Student: Which part of the target does the binder cover?

Tutor: The target is the DUF2158 domain-containing protein from Spirochaetales, and the binder is a nanobody. In the starting model it covers a largely greasy patch of strands, with V26, V40, W41 and F42 at its heart. Around these lie G11, Q28 and H46, with I10 in a neighbouring loop. The binder reaches them mostly through its three CDR loops. Everything here is computed, not measured: a structure prediction model supplies the poses, and its own judgement of each interface decides how the variants rank.

Student: Then here are the two chains we start from, each numbered straight along its sequence.
Target: MSVRATERLIGDVVIATGLANSPKMVVQSVNIDAKTVTTVWFSDTHEGQEAVFPASSLDRFEAPAAPAKASKKPGKRK
Starting nanobody: QVQLVESGGGLVQAEGSLRLSCLVSGDSLRFLLIGWYRQAPGKQREFVARILLNGRINYADSVRGRFTISKDNSKKTLYLQMGSLQPEDTAVYYCRLISFDDYWGQGTQVTVSS

Modelled complex:
Amino acid sequence: MSVRATERLIGDVVIATGLANSPKMVVQSVNIDAKTVTTVWFSDTHEGQEAVFPASSLDRFEAPAAPAKASKKPGKRK
Amino acid sequence: QVQLVESGGGLVQAEGSLRLSCLVSGDSLRFLLIGWYRQAPGKQREFVARILLNGRINYADSVRGRFTISKDNSKKTLYLQMGSLQPEDTAVYYCRLISFDDYWGQGTQVTVSS
């Protein structure tokens, strides 16, 4: 489902739905009136990239979820 | 590659203050985003504060005016200064860094007693 150009989107990870191998991109800014989203990412050669997309052409890569538990409690089992 | 280690959490009374630290180990302080998220018991993780590639700082509405994010590049450390703490701020606080990959720390518990 495409994203909406809202300030809440800033910092989310998105992908372009029209690209078969879209990079994972971070939303840097939004233009609410134009319904566009400025994204940033690193290329395969680690160069910083920036592009502007219509919000309708982006999907959220994944909803924020609880990170995997990083707890390394040794199992004290009998 | 990159590891994030949070510290500074603990038990504090309402209206108190804490300063969280996140040590970034690894070669790169190049980031698209570095920031703090939190997860309260029984709730989904939520954004708290972040610094973006262009230097812009954003805060969640619930913490604006009370929390301050900063970084010290020479110490490779991200900070969250938390003031005027309320029981609703009780959560595990996670450091997040997006660079070449999306990295998360293990979290540090903050508990605010009423």
């Amino acid at each position: 489902m495409s994203v909406r150009a809202t300030e809440r989107l800033i910092g989310d990870v998105v992908i372009a739905t029209g690209l078969a191998n879209s990079p994972k991109m971070v939303v840097q800014s939004v233009n609410i009136d134009a319904k566009t989203v400025t994204t940033v990412w690193f290329s395969d050669t680690h160069e910083g990239q920036e592009a502007v997309f219509p919000a309708s052409s982006l999907d959220r890569f994944e909803a924020p979820a609880a990170p995997a538990k990083a707890s390394k409690k040794p199992g004290k089992r009998k | 590659q990159v590891q994030l280690v949070e510290s500074g959490g603990g038990l504090v009374q309402a209206e108190g203050s804490l300063r969280l630290s996140c040590l970034v180990s690894g070669d790169s302080l190049r980031f698209l985003l570095i920031g703090w998220y939190r997860q309260a018991p029984g709730k989904q993780r939520e954004f708290v504060a972040r610094i973006l590639l262009n230097g812009r700082i954003n805060y969640a509405d619930s913490v604006r005016g009370r929390f301050t994010i900063s970084k010290d590049n020479s110490k490779k450390t991200l900070y969250l200064q938390m003031g005027s703490l309320q029981p609703e701020d009780t959560a595990v606080y996670y450091c997040r860094l997006i660079s070449f990959d999306d990295y998360w720390g293990q979290g540090t518990q903050v508990t605010v007693s009423s």

Student: The first variant is L33H, in CDR1. What does L33 do beforehand?

Tutor: L33 packs against the target's G11 and V26. With histidine there, the modelled interaction gets weaker, so the starting design remains the incumbent. The model offers no pose for H33 that we can trust, so its new contacts are unknown. A likely reason is that histidine is more polar than leucine and suits a greasy neighbour like V26 less well.

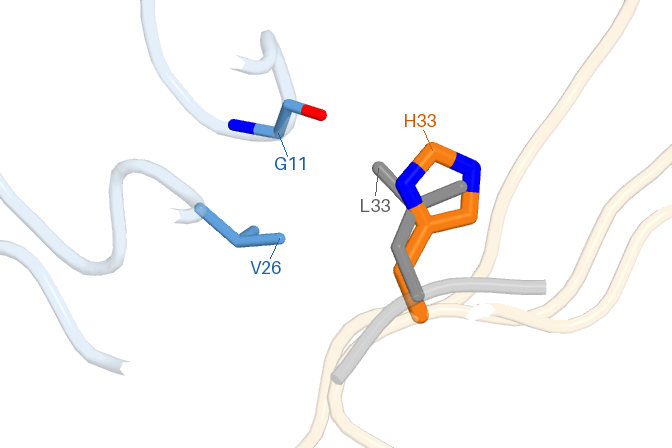
L33H beside the target's G11 and V26, with the old side chain in gray, the new one in orange and the target in blue. Here and below, any dashes link polar atoms that lie close in one sampled model; the text goes by what most predictions agree on, which may be fewer bonds.

Student: Next is F100I, in CDR3. F100 lies against F42 and H46 of the target. Does an aliphatic side chain do the same job as an aromatic one?

Tutor: Nearly, by this prediction: the variant ranks level with the incumbent, which stays in place with F100. I100 still packs on F42 and H46, though the pose shifts. Both side chains are greasy and fairly large, which may be what counts here.

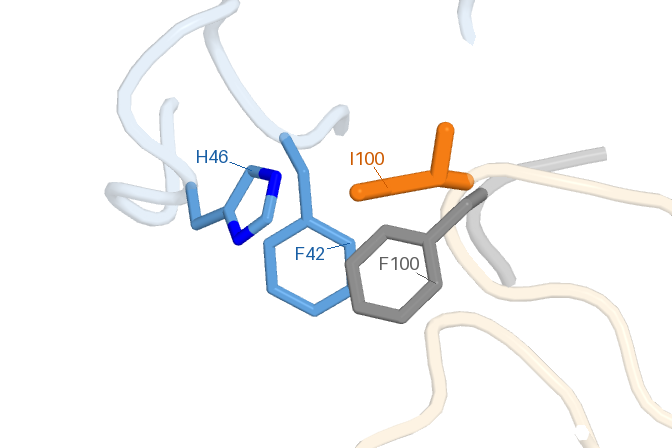
F100I beside the target's F42 and H46.

Student: In CDR2, L53F enlarges a side chain that rests on the target's V40. What happens?

Tutor: The modelled interaction gets stronger, and this variant becomes the incumbent, so F53 is carried forward. F53 touches the same residue, V40. The larger aromatic ring probably offers more greasy surface to it, though the contact list alone doesn't prove that.

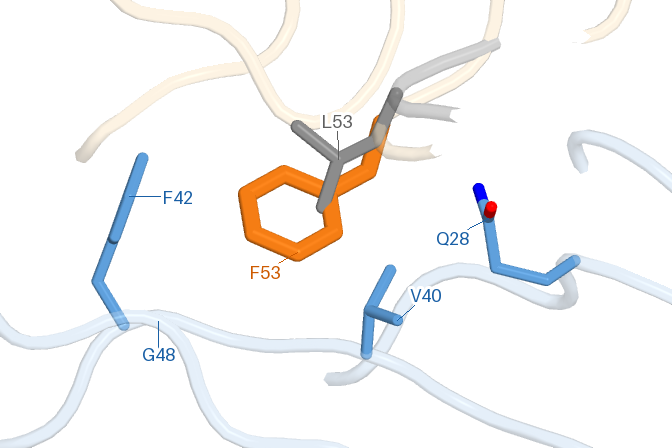
L53F with the target's Q28, V40, F42 and G48.

Student: Back to CDR1 with L33V. The leucine sits on G11 and V26, and valine is also greasy. Is that enough?

Tutor: It isn't. The variant ranks far lower, and the incumbent keeps L33. No reliable placement emerges for V33. Valine is shorter than leucine, so it may fill the space beside G11 and V26 less completely.

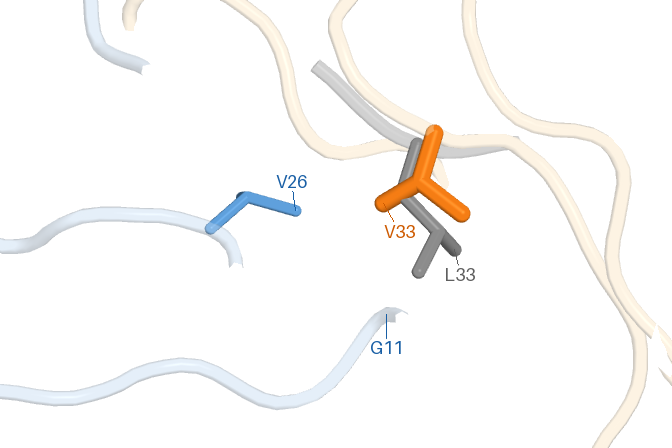
L33V beside the target's G11 and V26.

Student: R30W changes another CDR1 residue. What is the arginine doing?

Tutor: It does two things: it packs on F42, and its side chain hydrogen-bonds to the backbone of H46. With tryptophan instead, the modelled interaction becomes much weaker, and the incumbent is unchanged. W30 has no dependable pose. Tryptophan is greasy and lacks arginine's charge, so it is probably a poor stand-in for that polar contact.

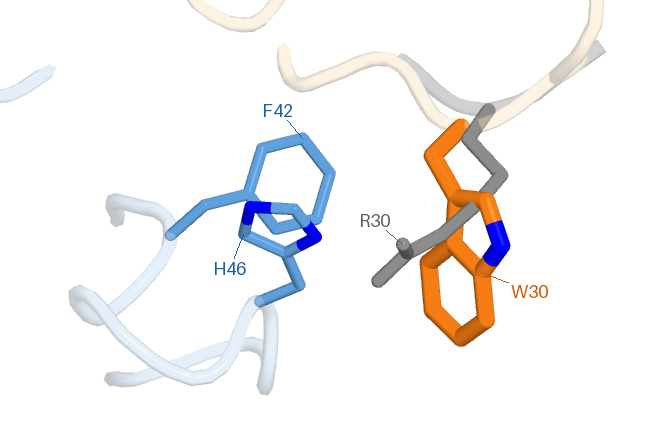
R30W, laid onto the earlier design's pose, with the target's F42 and H46.

Student: L52V trims a CDR2 side chain that packs on Q28. It's a small change on paper. Is it small in the model?

Tutor: No, it ranks far lower, and L52 stays in the incumbent. V52 still packs on Q28, but the pose shifts around it. L33 leaves G11 for Q28 and V40, L32 loses V26, and R50's side chain trades its hydrogen bond to the backbone of I10 for one to the backbone of Q28. Valine's smaller size may be what lets the binder settle differently.

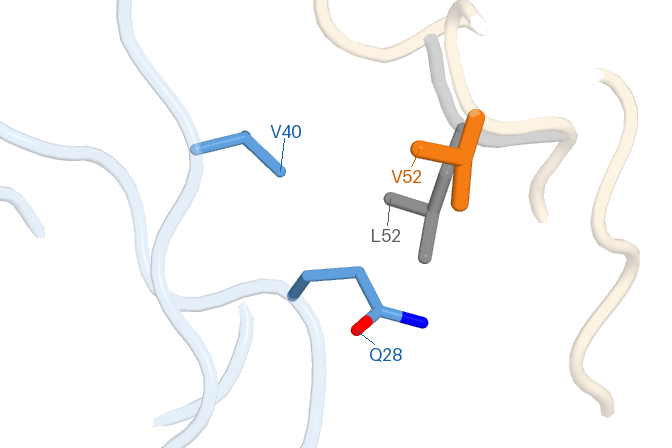
L52V with the target's Q28 and V40, the old binder laid onto the new pose.

Student: Now N54H, also in CDR2. What does N54 hold on to?

Tutor: It holds Q28, by packing, by a hydrogen bond from its backbone and by a further hydrogen bond. The histidine variant ranks about even with the incumbent, so N54 stays. H54 turns to the target's E50 instead, packing on it and hydrogen-bonding to it. Meanwhile the backbones of L32 and F53 pick up hydrogen bonds to Q28. The new polar contacts plausibly make up for the lost ones.

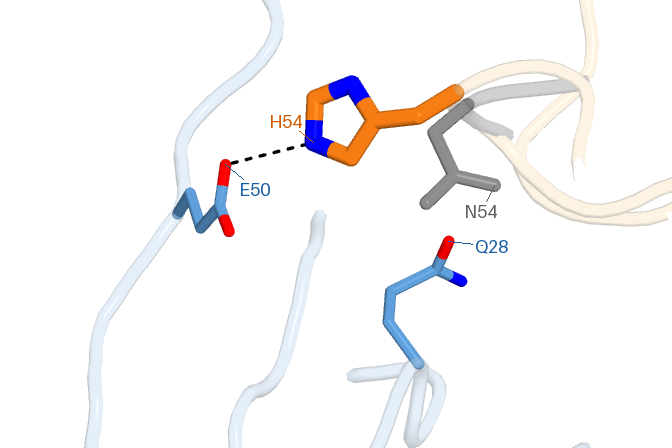
N54H beside the target's Q28 and E50.

Student: R96K, in CDR3, keeps the positive charge. The arginine has only a marginal contact with G11, so does the swap matter?

Tutor: It matters a great deal in the prediction: the modelled interaction is much weaker, and R96 remains in the incumbent. The model doesn't settle on a credible position for K96. So slight a contact doesn't explain so large a drop. All we can say is that the same charge on a different side chain isn't enough.

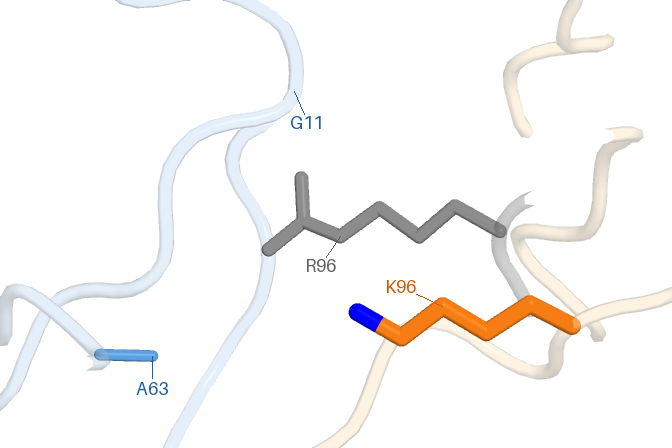
R96K beside the target's G11 and A63.

Student: L32S puts a small polar residue at a busy CDR1 position. What does L32 touch?

Tutor: It packs on four target residues: V26, V40, W41 and F42. The serine variant ranks far lower, and the incumbent holds. S32 can't be placed with confidence. Serine is smaller and more polar than leucine, so it probably gives up much of the greasy contact.

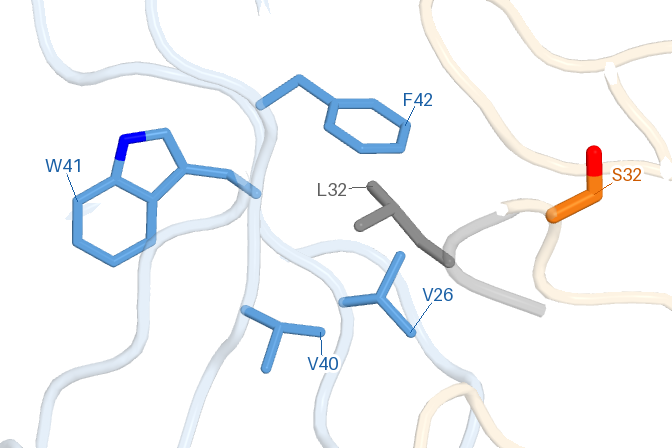
L32S, laid onto the earlier design's pose, with the target's V26, V40, W41 and F42.

Student: F31R is right next door. F31 only grazes F42. Could an arginine find something better to do there?

Tutor: The model doesn't find it anything. The variant falls far below the incumbent, which keeps F31, and R31 has no trustworthy pose. One possible reason is that the swap sets a charged group near the greasy F42 in place of an aromatic ring.

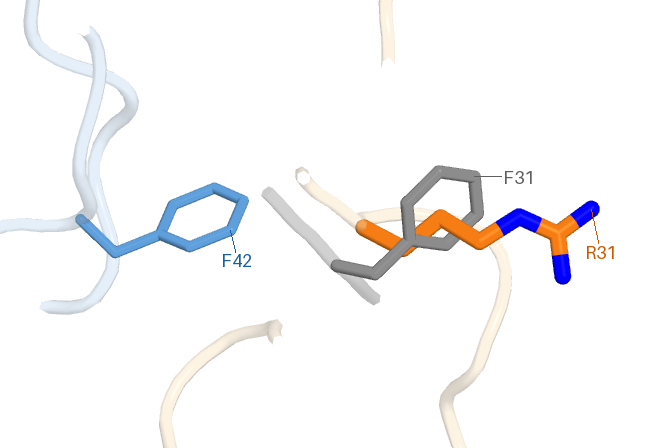
F31R beside the target's F42.

Student: S99D adds a negative charge in CDR3. S99 makes only a light contact with F42. What does the model say?

Tutor: The modelled interaction gets much weaker, and S99 stays. No contacts can be read for D99, since its placement is uncertain. A charged group may sit poorly beside F42's greasy ring, but the serine's slight contact leaves most of the drop unexplained.

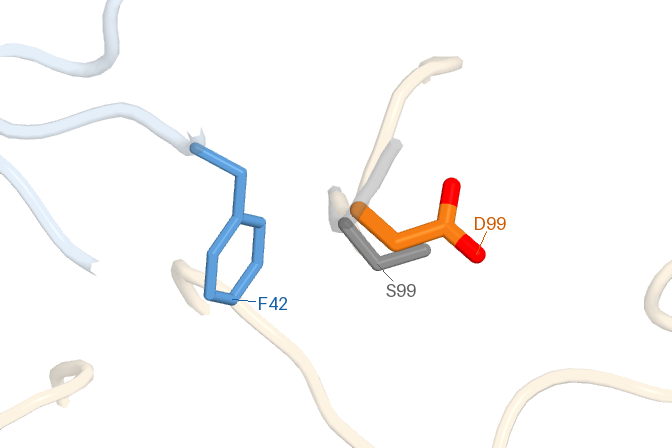
S99D beside the target's F42.

Student: L32Y returns to the residue that packs on V26, V40, W41 and F42. Serine is smaller than leucine, but tyrosine is larger. Does size help?

Tutor: Not here. This variant ranks far below the incumbent, so L32 is kept. Y32 gets no confident placement either. Tyrosine's bulky ring and polar hydroxyl may simply not fit where leucine does.

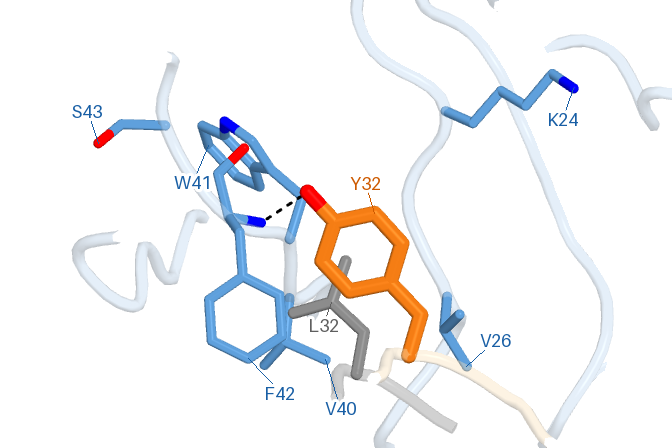
L32Y with the target's K24, V26, V40, W41, F42 and S43.

Student: R56N is in CDR2. The arginine brushes Q28 and S29 without much of a hold. What does asparagine do?

Tutor: The modelled interaction gets far stronger. This variant is the new incumbent, carrying both F53 and N56. Yet N56 makes no steady contact with the target, and the pose shifts. The gain therefore can't be credited to a new contact. Losing arginine's bulk and charge at the edge may help, but the contacts don't show how.

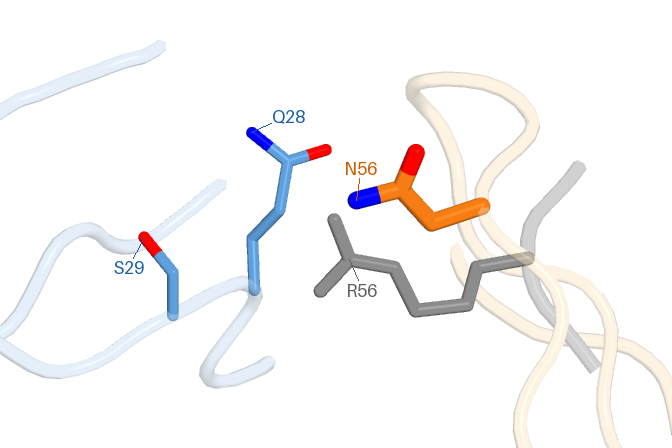
R56N beside the target's Q28 and S29.

Student: With that incumbent, R30N shortens the CDR1 arginine, which still packs on F42 and bonds to the backbone of H46. How does it fare?

Tutor: It ranks lower, and R30 stays. N30 keeps the packing on F42 but loses the hydrogen bond to H46. The pose shifts, and S99 now packs on F42 as well. Asparagine is polar but shorter and uncharged, so it probably can't replace arginine's reach.

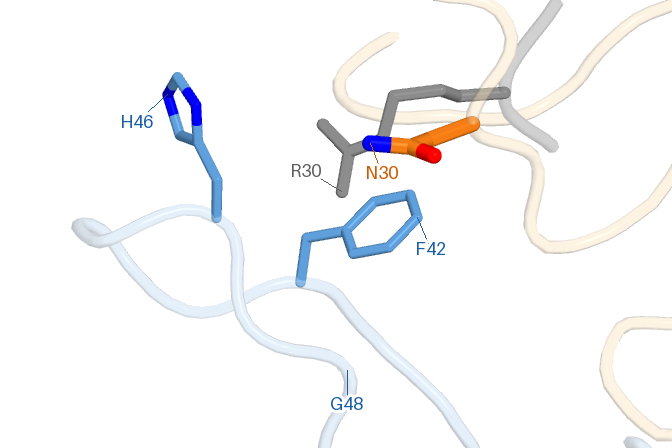
R30N with the target's F42, H46 and G48.

Student: R30F goes the other way, giving up polarity for an aromatic ring. Does it gain from F42?

Tutor: The ring does pack on F42, but the variant ranks far lower and the incumbent stands. The hydrogen bond to H46's backbone is gone, and the pose moves. Phenylalanine's side chain can't form such a bond, which likely contributes to the loss.

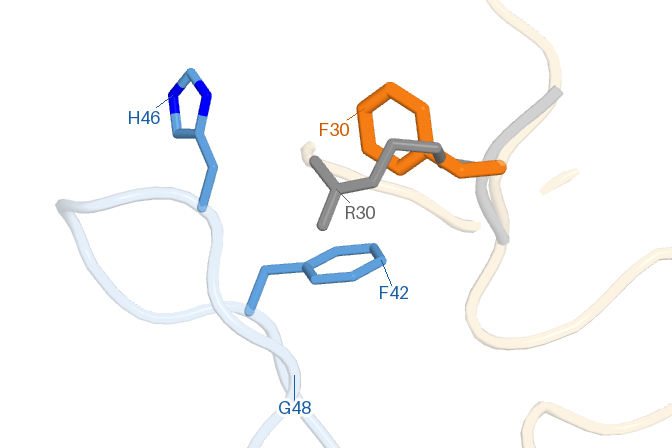
R30F with the target's F42, H46 and G48.

Student: L32P puts a proline among V26, V40, W41 and F42, where L32 packs. Does it keep those contacts?

Tutor: It keeps all four, and P32's backbone adds a hydrogen bond to Q28. Even so, the modelled interaction is weaker, and L32 remains. The pose shifts: R30 loses both F42 and H46, and N54's backbone loses its bond to Q28. F31 and F53 gain packing on F42, and F53's backbone now bonds to Q28. Proline stiffens the chain, which may disturb the rest of the loop.

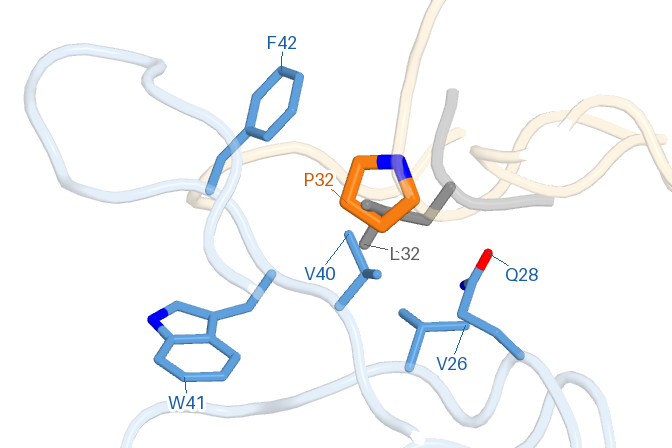
L32P with the target's V26, Q28, V40, W41 and F42.

Student: L33N tests the G11 and V26 contact with a small polar side chain. What is the result?

Tutor: The variant ranks far lower, and L33 is kept. The model can't place N33 reliably. Asparagine is about leucine's size but polar, so lost greasiness is the likelier problem.

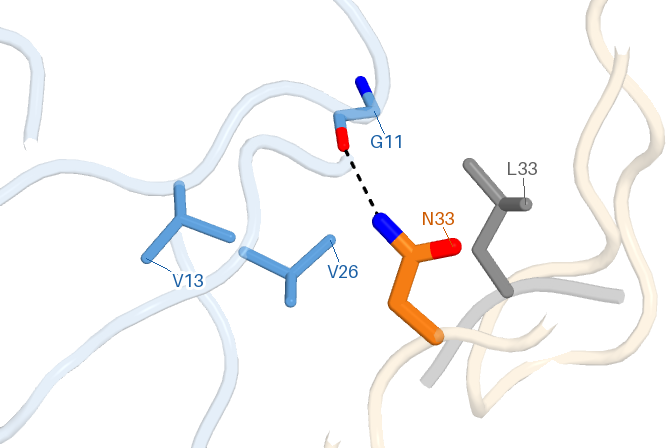
L33N with the target's G11, V13 and V26.

Student: R50E reverses a charge in CDR2. What does R50 hold?

Tutor: It packs on I10, and its side chain hydrogen-bonds to that residue's backbone. With glutamate, the modelled interaction is far weaker, and the incumbent keeps R50. The binder's new E50 turns to Q28, packing on it and hydrogen-bonding to it. Elsewhere, F47 packs on I10, while L33 and L52 pack on V40. In exchange, R30 loses F42, L33 loses G11, and N54's backbone loses its bond to Q28. The reversed charge probably can't keep arginine's place at I10.

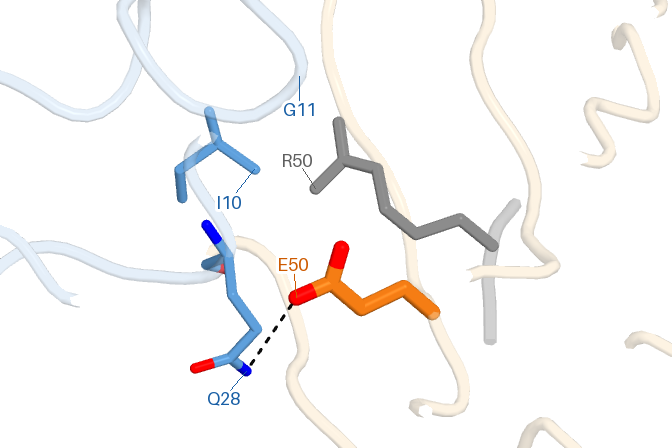
R50E with the target's I10, G11 and Q28.

Student: L33K places a long, charged side chain where leucine meets G11 and V26. Does the extra length help?

Tutor: No. It ranks far lower, and the incumbent is unchanged. K33 has no pose worth reading. Lysine's charge is probably unwelcome against a greasy surface.

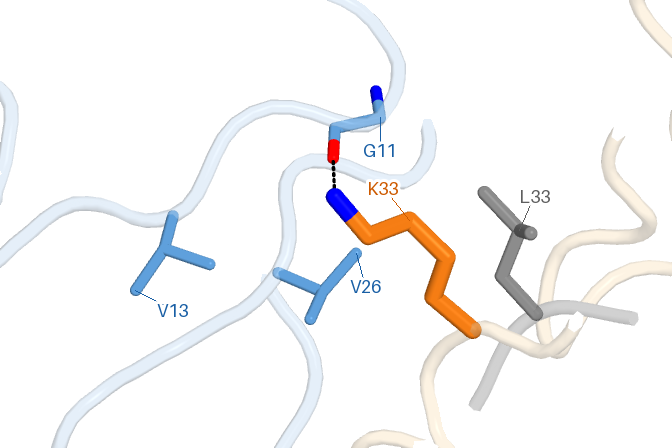
L33K with the target's G11, V13 and V26.

Student: Which design stands at the end?

Tutor: That is the last variant, so the best design is the start plus L53F and R56N. Its modelled interaction is far stronger than the starting design's, though the model is only moderately confident in the interface.
Final nanobody: QVQLVESGGGLVQAEGSLRLSCLVSGDSLRFLLIGWYRQAPGKQREFVARILFNGNINYADSVRGRFTISKDNSKKTLYLQMGSLQPEDTAVYYCRLISFDDYWGQGTQVTVSS

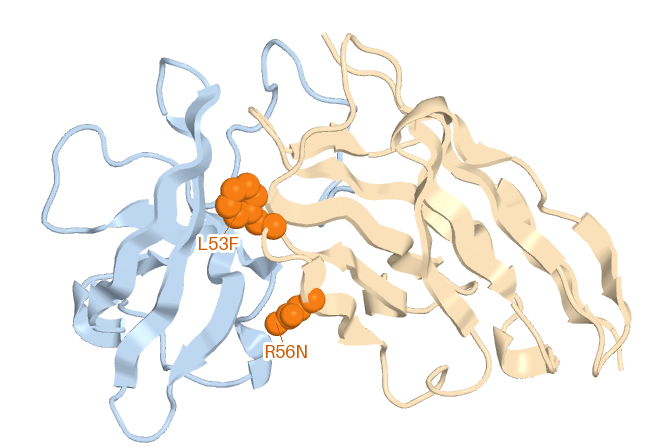
The whole final complex, with the target in pale blue, the binder in pale orange and the changed side chains as orange spheres.

Student: So what does this target want from a binder?

Tutor: The predictions favor a greasy centre with a few well-placed polar anchors. At 32 and 33, keep leucine: every replacement tried ranks lower, whether smaller, larger, polar or charged. Leucine is also favored at 52, where even valine costs a lot.

At 53, a large aromatic side chain over V40 is favored over leucine. At 100, phenylalanine and isoleucine rank alike, so a sizeable greasy residue seems to be enough.

Arginine is favored at 30, where it combines packing on F42 with a bond to H46's backbone; the two swaps that keep only the packing both rank lower. Arginine is favored at 50 too, beside I10, though only a charge reversal is tested. Position 54 is more tolerant, since asparagine and histidine reach different polar partners and rank alike.

Some lessons come without a clear mechanism. Asparagine is strongly favored over arginine at 56, despite making no steady contact. F31, R96 and S99 touch the target only lightly, yet the single swap tried at each ranks far lower, so they are best left alone. Avoid charge near F42 at 31 and 99, and avoid polar or charged groups at 33. And don't judge a position by its contact list alone.